Nanobody candidates against an eL8/eL30/eS12/Gadd45 domain protein from Clostridia

A loop asparagine stood out on this site: several side chains of the starting nanobody converged on it, with an isoleucine and a proline next in the chain. The target was a ribosomal protein eL8/eL30/eS12/Gadd45 domain-containing protein from Clostridia. Structures and binding outcomes alike came from a prediction model; they are plausible estimates, and nothing here was measured.

Target sequence: MNNKDKVLSMLGFAQKAGKLVSGESAVKAVYKKGQIYLLILADDFGENRKKFWSHIAAEDNIPVIVVSSKKELGVAVGLSPRALLGITDKQMAIAIEKYMQ
Starting nanobody: QVQLVESGGGLVQAGGSLRLSCAASGFTFSITNMYWYRQAPGKEREWVAAIIANAGIIEYADSVKGRFTISRDNAKNTVYLQMNSLKPEDTAVYYCYVRVGGEYWGQGTQVTVSA

This is the structural model for those sequences.
């Protein structure tokens, strides 16, 4: 299983465990509360949107993974296409990040 | 074992330039986001620049945009920070940083910019 498939699998688990929020509005709201520990951006998210989220996450020392597509991310979490996901559990974020080794 | 080793720091006059290097090992360099941070005396560590590997995205803190350039050489597993038009405010220890299932910081390299 390649790194992309491992990340997608873990996103499905995070969703089932209630440790993930999806969509730009929900992520923004939870981000403002300091409850985002990892951001997942779809590769086909708009370039300006990817730069925006990458910039603010870097400022706040929040890790970013750019992976897959909106369609595949949606399928992984059992929803319609998603450009942006936020992991709301620190240990889950660490586990997902390890697949980038 | 993740390892990050910074080099290239030193003393330079305001308006001068320095090029920092960070040699990396112990992880898959070409697909890993690489970051530069700095910490000035008495201040919190702050972000300077980032390469987001899989998206080809490069971002800078507003205070350095237009003056600093981050780049990398995948063949040498090395990330660089070219610092031009240096100001006394850029005086800090500069750190290379990566997240690969944990946070890893280099030991840092001192940059001192004299007026």
């Amino acid at each position: 299983m390649n790194n992309k498939d491992k990340v997608l699998s873990m996103l499905g688990f995070a969703q089932k465990a209630g440790k993930l929020v999806s969509g730009e509005s929900a992520v923004k709201a939870v981000y403002k509360k300091g409850q985002i520990y990892l951001l997942i951006l779809a590769d086909d998210f708009g370039e300006n949107r990817k730069k925006f989220w990458s910039h603010i996450a870097a400022e706040d020392n929040i890790p970013v993974i750019v992976v897959s597509s909106k369609k595949e991310l949606g399928v992984a979490v059992g929803l319609s296409p998603r450009a942006l996901l936020g992991i709301t559990d620190k240990q889950m974020a660490i586990a997902i990040e390890k697949y980038m080794q | 074992q993740v390892q990050l080793v910074e080099s290239g720091g030193g003393l330079v006059q305001a308006g001068g330039s320095l090029r920092l290097s960070c040699a990396a090992s112990g992880f898959t360099f070409s697909i890993t986001n690489m970051y530069w941070y700095r910490q000035a005396p008495g201040k919190e560590r702050e972000w300077v620049a980032a390469i987001i590997a899989n998206a080809g995205i490069i971002e800078y803190a507003d205070s350095v945009k237009g003056r600093f350039t981050i780049s990398r050489d995948n063949a040498k597993n090395t990330v660089y920070l070219q610092m031009n038009s240096l100001k006394p405010e850029d005086t800090a220890v500069y750190y290379c940083y990566v997240r690969v299932g944990g946070e890893y910081w280099g030991q840092g390299t001192q940059v001192t910019v004299s007026a």

Residues are numbered sequentially along each chain. The asparagine is target N61, and in the starting model binder Y37, Y97 and E103 hydrogen-bonded to it. Nearby, binder R99 lay against target P63 and formed a salt bridge with target E97. CDR2 covered a helix, where binder E59 paired with target K51 and H55 and binder I57 lay over K50 and K51. In CDR1, binder Y35 sat on target A58 and N33 bonded to the backbone of V64. Below, "the parent" is the best design so far, and each candidate was made from it.

The first candidate carried N54M in CDR2 and R99Y in CDR3. Of the two, the parent was predicted to be by far the better binder. N54 had only grazed target D43, V66 and M100, whereas R99 had held the salt bridge with E97. The model could not place this variant reliably, so its new contacts are unknown. Tyrosine has no charge to offer E97, which may have contributed, but the pair was not separated. The parent stayed.

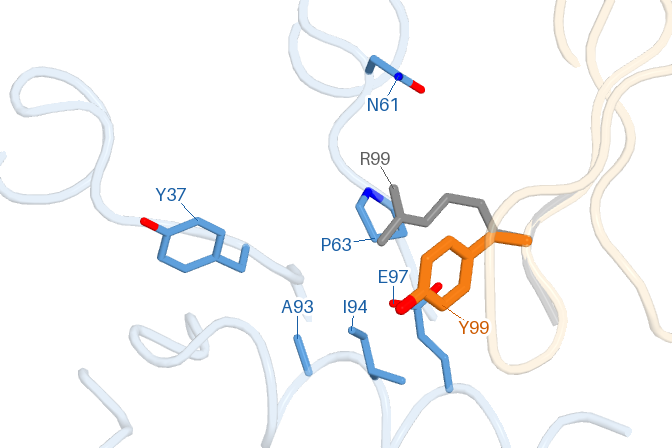
R99Y laid onto the parent's pose, with the old side chain gray, the new one orange and target residues including N61, P63 and E97 blue. Here and below, any dashes link polar atoms that lie close in one sampled model; the description keeps to bonds found in a majority of the models.

The next candidate joined two CDR3 mutations, R99D/G101N. Its predicted binding strength was far lower than the parent's. R99 had bridged to target E97, and G101 had sat lightly against I94, E97, K98 and Q101. No trustworthy pose came back. Aspartate would put a negative charge near the negative E97, a likely source of repulsion. The parent was kept.

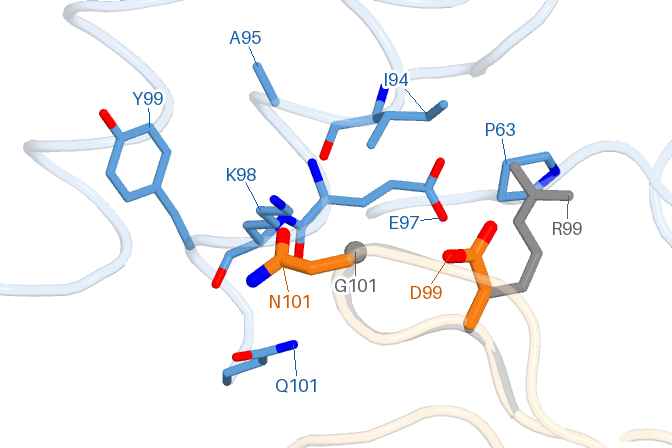
R99D/G101N laid onto the parent's pose, with target P63, E97, K98 and Q101 among the residues drawn.

Y35Q in CDR1 was then paired with G101D in CDR3. The modelled interaction lost a great deal of strength against the parent. Y35 had rested on target A58, and G101 had made only light contact near E97 and K98. The variant's placement was unreliable. Glutamine lacks the aromatic ring that covered A58, which may be part of the reason. Neither mutation was carried forward.

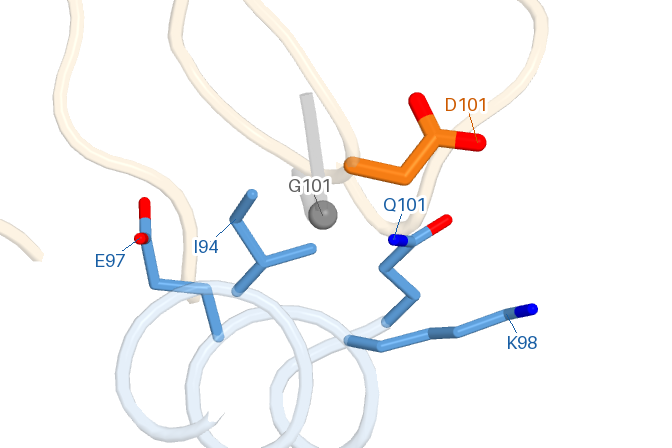
G101D beside target I94, E97, K98 and Q101.

I57V in CDR2 came together with G101P in CDR3. Compared with the parent, the pair was predicted to give much looser binding. I57 had covered target K50 and K51, while G101 had lightly touched the end of the neighbouring helix. The new pose was too uncertain to read. Proline is far more rigid than glycine, so it may have disturbed the CDR3 loop. The parent stayed.

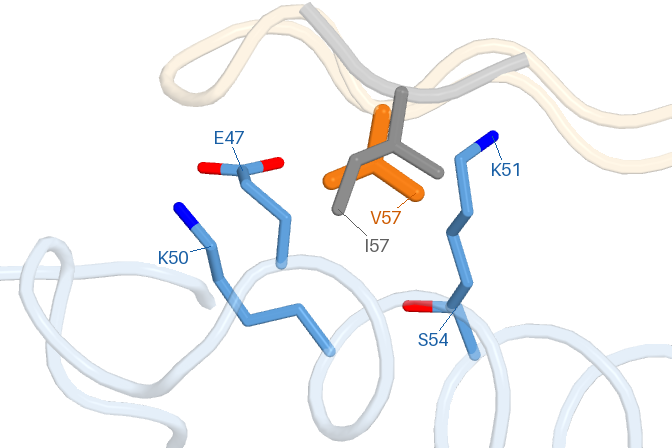
I57V beside target E47, K50, K51 and S54.

T32N in CDR1 was combined with N54Q in CDR2. In a word, the prediction was better, and by a large margin. T32 had no steady contact, but N32's side chain hydrogen-bonded to the backbone of target M100. Q54 merely grazed D43, V66 and M100, as N54 had. Elsewhere, T28 gained a bond to the backbone of Q101 and I52 settled against S54. Asparagine's longer amide side chain probably helped it reach M100. Both mutations passed into the new parent.

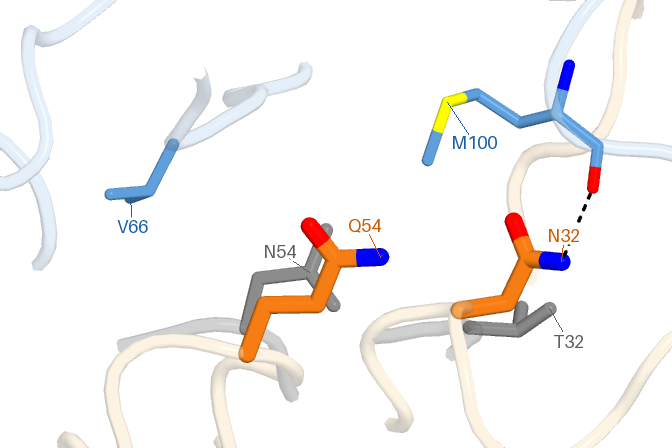
T32N/N54Q beside target V66 and M100.

I52R in CDR2 was tried with Y97D in CDR3. Should the binder carry both, its affinity was predicted to fall sharply. I52 had sat against target S54, and Y97 had both hydrogen-bonded to N61 and lain against it. The model gave no dependable view of the replacements. Aspartate has no ring to cover N61, a plausible part of the loss. The parent was unchanged.

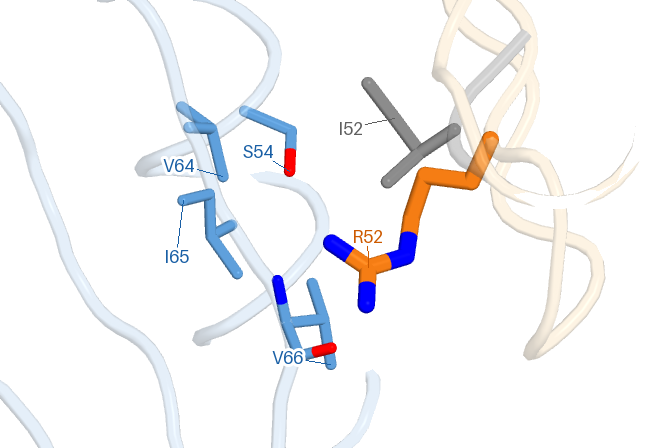
I52R laid onto the parent's pose, with target S54, V64, I65 and V66.

The following candidate held T28A in CDR1 and R99L in CDR3. Of the two, the parent was again expected to bind far better. T28's side chain had bonded to the backbone of target Q101, and R99 had bridged to E97 while covering P63. The variant's pose was not dependable. Alanine cannot make a side-chain hydrogen bond and leucine cannot form a salt bridge; either loss may have mattered. The parent remained.

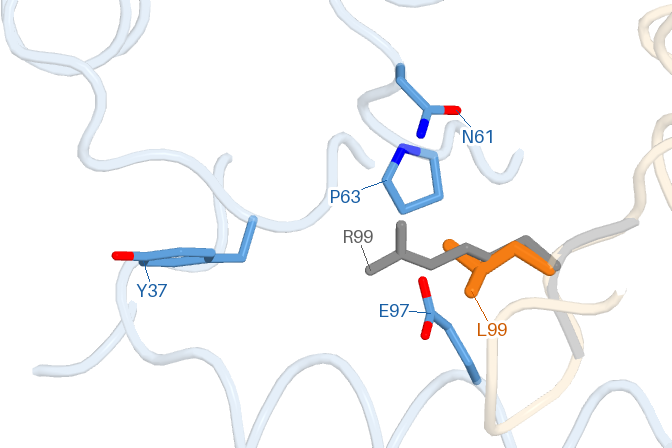
R99L beside target Y37, N61, P63 and E97.

Next came Y97W/R99Y, both in CDR3. Predicted binding strength was far below the parent's. W97 still lay on target N61 but lost the tyrosine's hydrogen bond; Y99 still covered P63 and E97 but lost the salt bridge. Binder I57 also let go of K51, and E103 lost its bond to N61. The combined loss of polar contacts may explain the drop, though not which mutation caused it. Neither was kept.

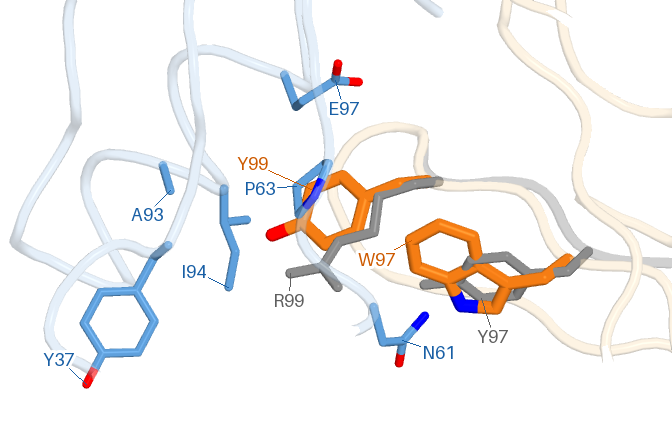
Y97W/R99Y beside target residues including N61, P63, I94 and E97.

E59L in CDR2 was paired with R99Y in CDR3. The modelled interaction gained strength over the parent, a plain improvement. Binder E59 had a salt bridge with target K51 and a hydrogen bond to H55; L59 instead lay against K51, S54 and H55. Y99 kept its cover of P63 and E97 without the salt bridge. The backbone of G101 gained a hydrogen bond to E97, while E103 lost its bond to N61. Leucine's greasy side chain may have suited the helix surface, but the pair left its share unproven. Both mutations joined the new parent.

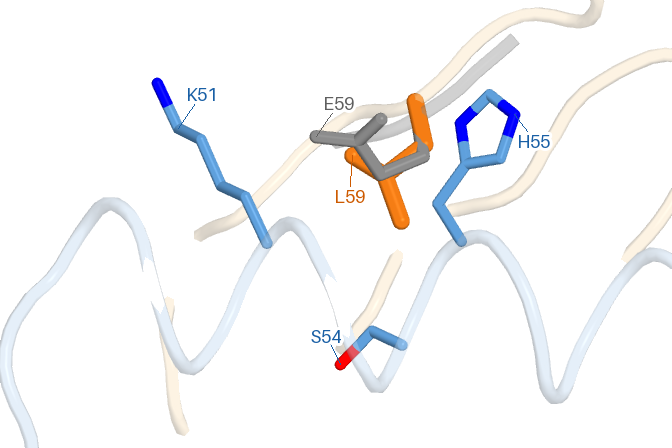
E59L beside target K51, S54 and H55.

N33I in CDR1 and Y97D in CDR3 were tested together. Compared with the parent, they were predicted to produce much looser binding. N33's side chain had bonded to the backbone of target V64, and Y97 had held N61. The new arrangement could not be modelled with confidence. Isoleucine's side chain cannot hydrogen-bond, so the link to V64 would be gone. The parent stayed.

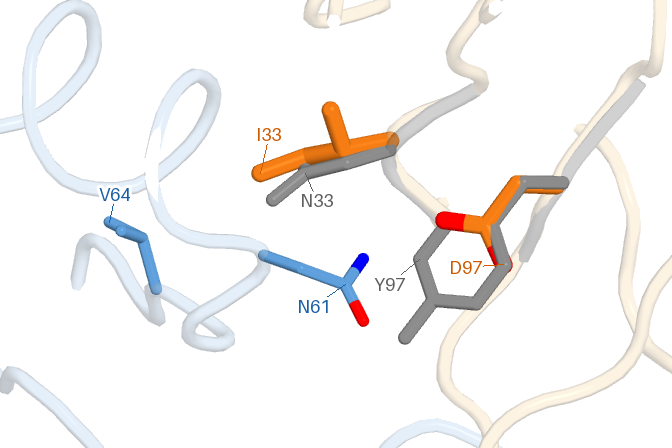
N33I/Y97D laid onto the parent's pose, with target N61 and V64.

I31K in CDR1 was joined to E103L in CDR3. Summed up in a word, the predicted effect was worse, and heavily so. I31 had lain on target M100, while E103 was only near N61. No reliable contacts could be read for the variant. A charged lysine is a poor match for methionine's greasy side chain, which may account for some of the fall. Neither mutation was retained.

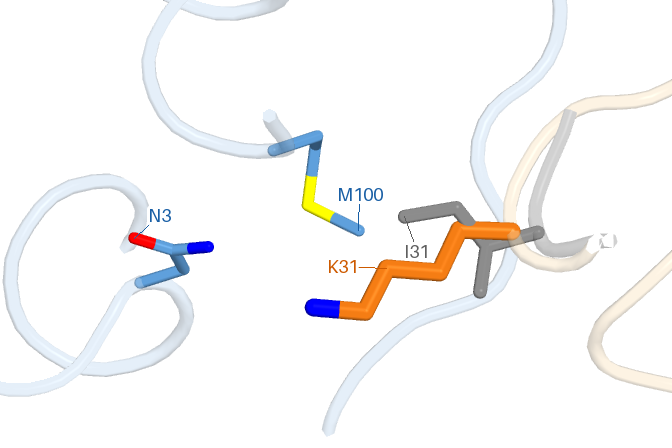
I31K beside target N3 and M100.

I58P in CDR2 was then combined with G101E in CDR3. With both in place, the binder's affinity was predicted to fall steeply. I58 had no steady target contact in the parent, while G101's backbone bonded to target E97. The variant's pose was uncertain. Because I58 touched little, the trouble may have come from proline restricting the CDR2 backbone. The parent held.

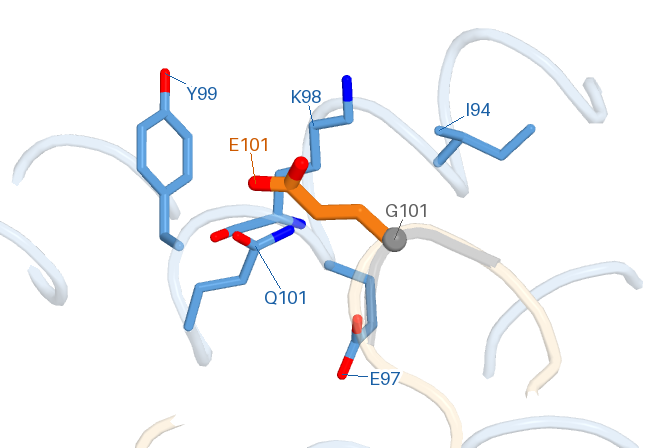
G101E laid onto the parent's pose, with target E97, K98 and Q101 among the residues drawn.

Another candidate placed I57L in CDR2 beside G101E in CDR3. Of the two, neither was predicted to be the better binder; they came out about level. L57 kept its cover of target K50 and K51 but left E47, and binder L59 lost H55. E101 kept the backbone bond to E97 and also lay against K98. Its negative charge near the positive K98 may have offset the losses. With no gain, the parent was kept without these mutations.

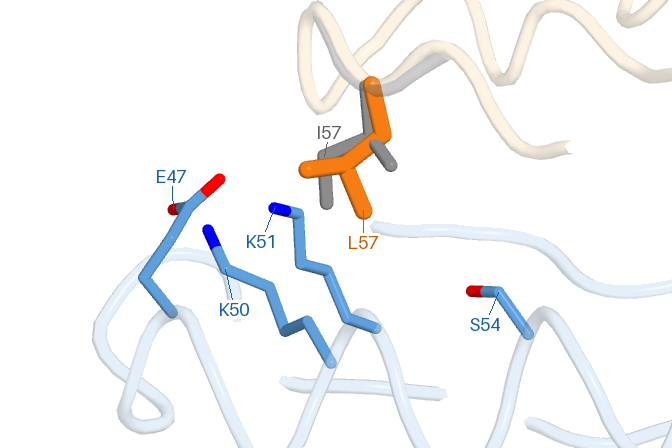
I57L beside target E47, K50, K51 and S54.

I52H/Q54R altered two CDR2 positions. Predicted binding strength was far lower than the parent's. I52 had sat against target S54, and Q54 had only brushed D43, V66 and M100. The replacements had no trustworthy placement. The known contacts do not explain so large a drop, particularly as an arginine near the negative D43 might have been expected to help. The parent was unchanged.

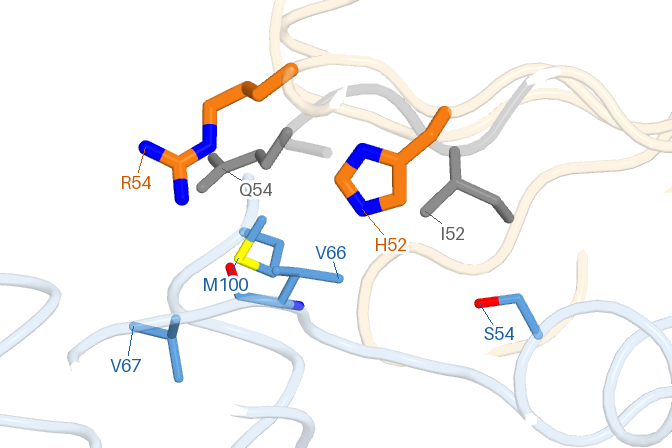
I52H/Q54R laid onto the parent's pose, with target S54, V66, V67 and M100.

N32Q in CDR1 was paired with Y99R in CDR3. The modelled interaction lost strength against the parent, plainly but not drastically. Q32 kept the bond to the backbone of target M100 but no longer lay against that residue. R99 covered P63 and restored the salt bridge with E97, and E103 regained its bond to N61, yet G101's backbone bond to E97 vanished. The regained charge pairing apparently did not repay the losses. The parent kept N32 and Y99.

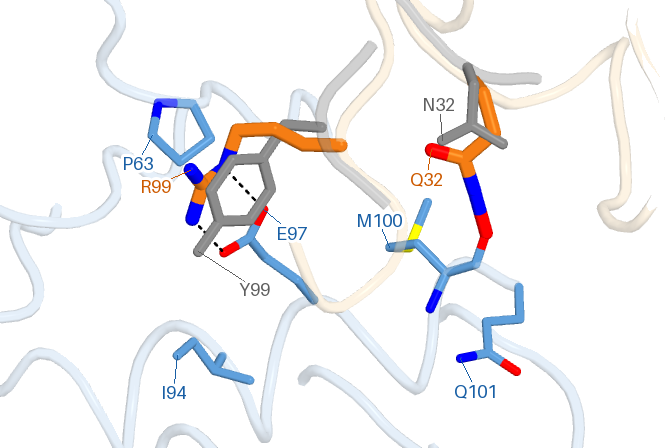
N32Q/Y99R beside target P63, I94, E97, M100 and Q101.

T28Y in CDR1 came with Y99M in CDR3. Against the parent, the pair was predicted to give far looser binding. T28 had bonded to the backbone of target Q101, but Y28 merely brushed that residue. M99 still covered P63 and E97, while G101 lost its backbone bond to E97. Methionine lacks tyrosine's flat ring, which may have weakened the fit, though the contacts only partly explain the size of the fall. Neither mutation was kept.

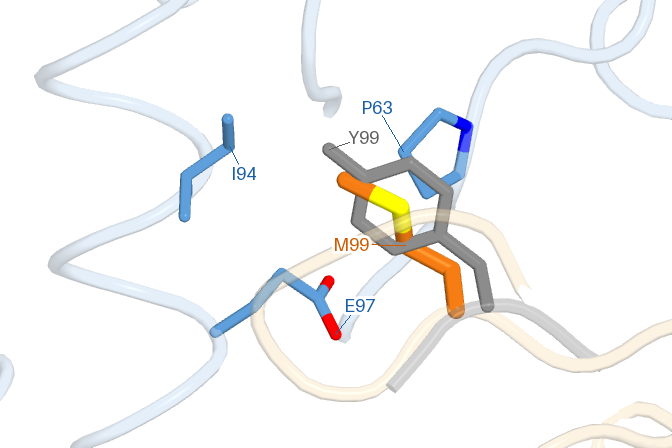
Y99M beside target P63, I94 and E97.

Y97W was next combined with E103H, both in CDR3. In a word, the prediction was better, by a plain margin. W97 gave up the tyrosine's hydrogen bond to target N61 but lay across both N61 and P63. H103 stayed only near N61, as E103 had, and the framework residue W105 came to rest on N61. Tryptophan's larger aromatic surface probably helped it span the two residues. Both mutations entered the new parent.

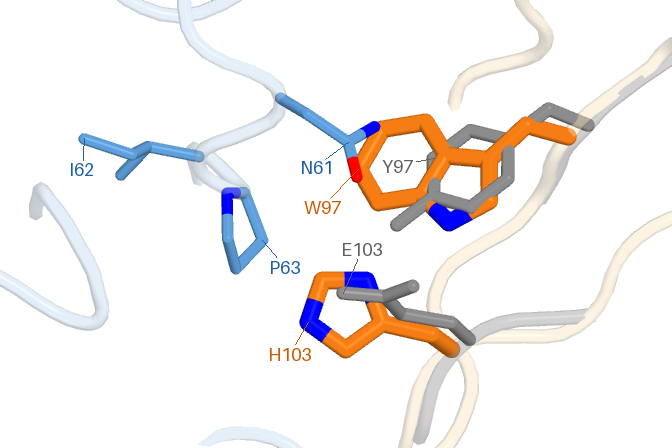
Y97W/E103H beside target N61, I62 and P63.

L59V in CDR2 was tried with G101I in CDR3. If the binder carried both, its affinity was predicted to fall, by a plain amount. V59 still met target K51 but lost S54 and H55. I101 lay on K98 and Q101 but lost the backbone bond to E97; W97 also left P63, although H103 now rested on N61. Valine is shorter than leucine, which fits the reduced cover of the helix. The parent stayed.

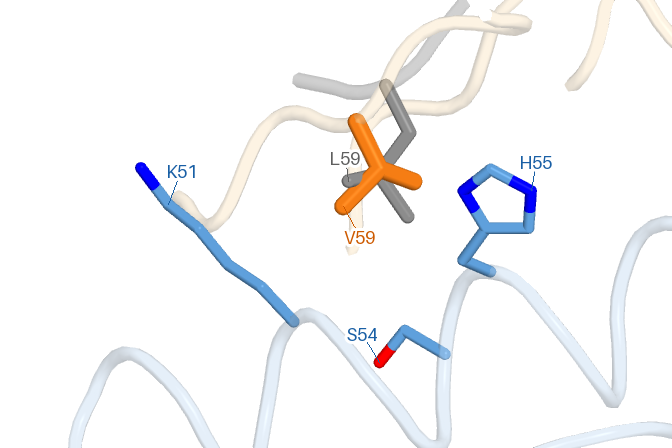
L59V beside target K51, S54 and H55.

I57P in CDR2 was joined to Y99Q in CDR3. Of the two, the parent was predicted to be much the better binder. P57 kept target K51 but lost K50, and A55 left V66. Q99 still covered P63 and E97 and added a hydrogen bond to E97, while CDR1 shifted its contacts around M100 and Q101. Those gains did not rescue the prediction; proline's rigidity in CDR2 may be one reason. Neither mutation was adopted.

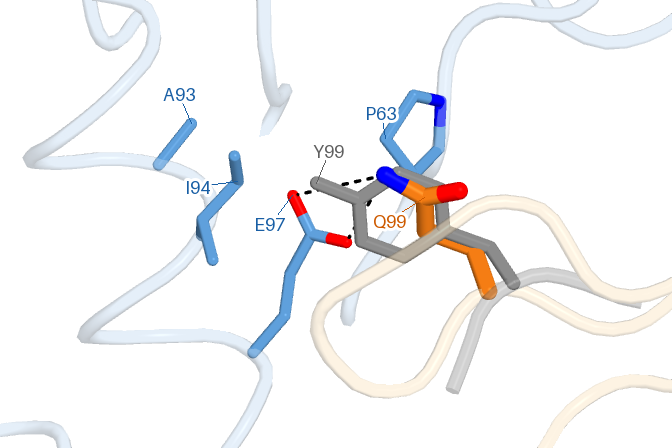
Y99Q beside target P63, A93, I94 and E97.

The best design was therefore the parent carrying T32N, N54Q, E59L, Y97W, R99Y and E103H, predicted to bind far better than the starting nanobody.

Best design: QVQLVESGGGLVQAGGSLRLSCAASGFTFSINNMYWYRQAPGKEREWVAAIIAQAGIILYADSVKGRFTISRDNAKNTVYLQMNSLKPEDTAVYYCWVYVGGHYWGQGTQVTVSA

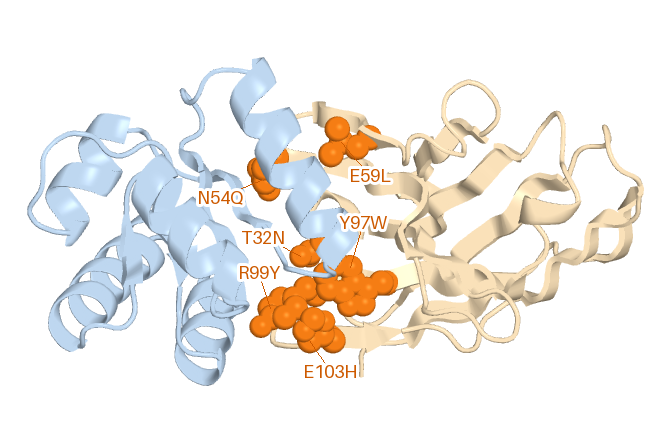
The whole complex, with the target pale blue, the binder pale orange and the side chains that differ from the start shown as orange spheres.

Taken together, the predictions favored a binder with broad aromatic cover over target N61 and P63. Position 97 wanted a large ring: tryptophan served in the best design, though it had failed beside R99Y in an earlier parent, and aspartate fared badly in both its pairings. At 99, tyrosine worked once L59 was present. Arginine could still bridge to E97, so it is not excluded, while aspartate, leucine, methionine and glutamine all appeared in much weaker pairs.

Over the helix at K51, S54 and H55, position 59 favored leucine; valine reached less, although G101I shared that result. Position 57 suited isoleucine, and leucine looked tolerable. In CDR1, N32 and N33 offered side-chain hydrogen bonds, I31 suited M100, and Y35 covered A58. Framework Y37 and W47 also made contacts in the best model, but they were never varied.

Glycine was the safest choice at 101, with glutamate level in one pairing. The predictions advised against proline at 57, 58 or 101, an acid at 97 or 99, and a charged residue at 31 or 52. Because every candidate changed two positions at once, these remain leanings to test singly, not settled rules.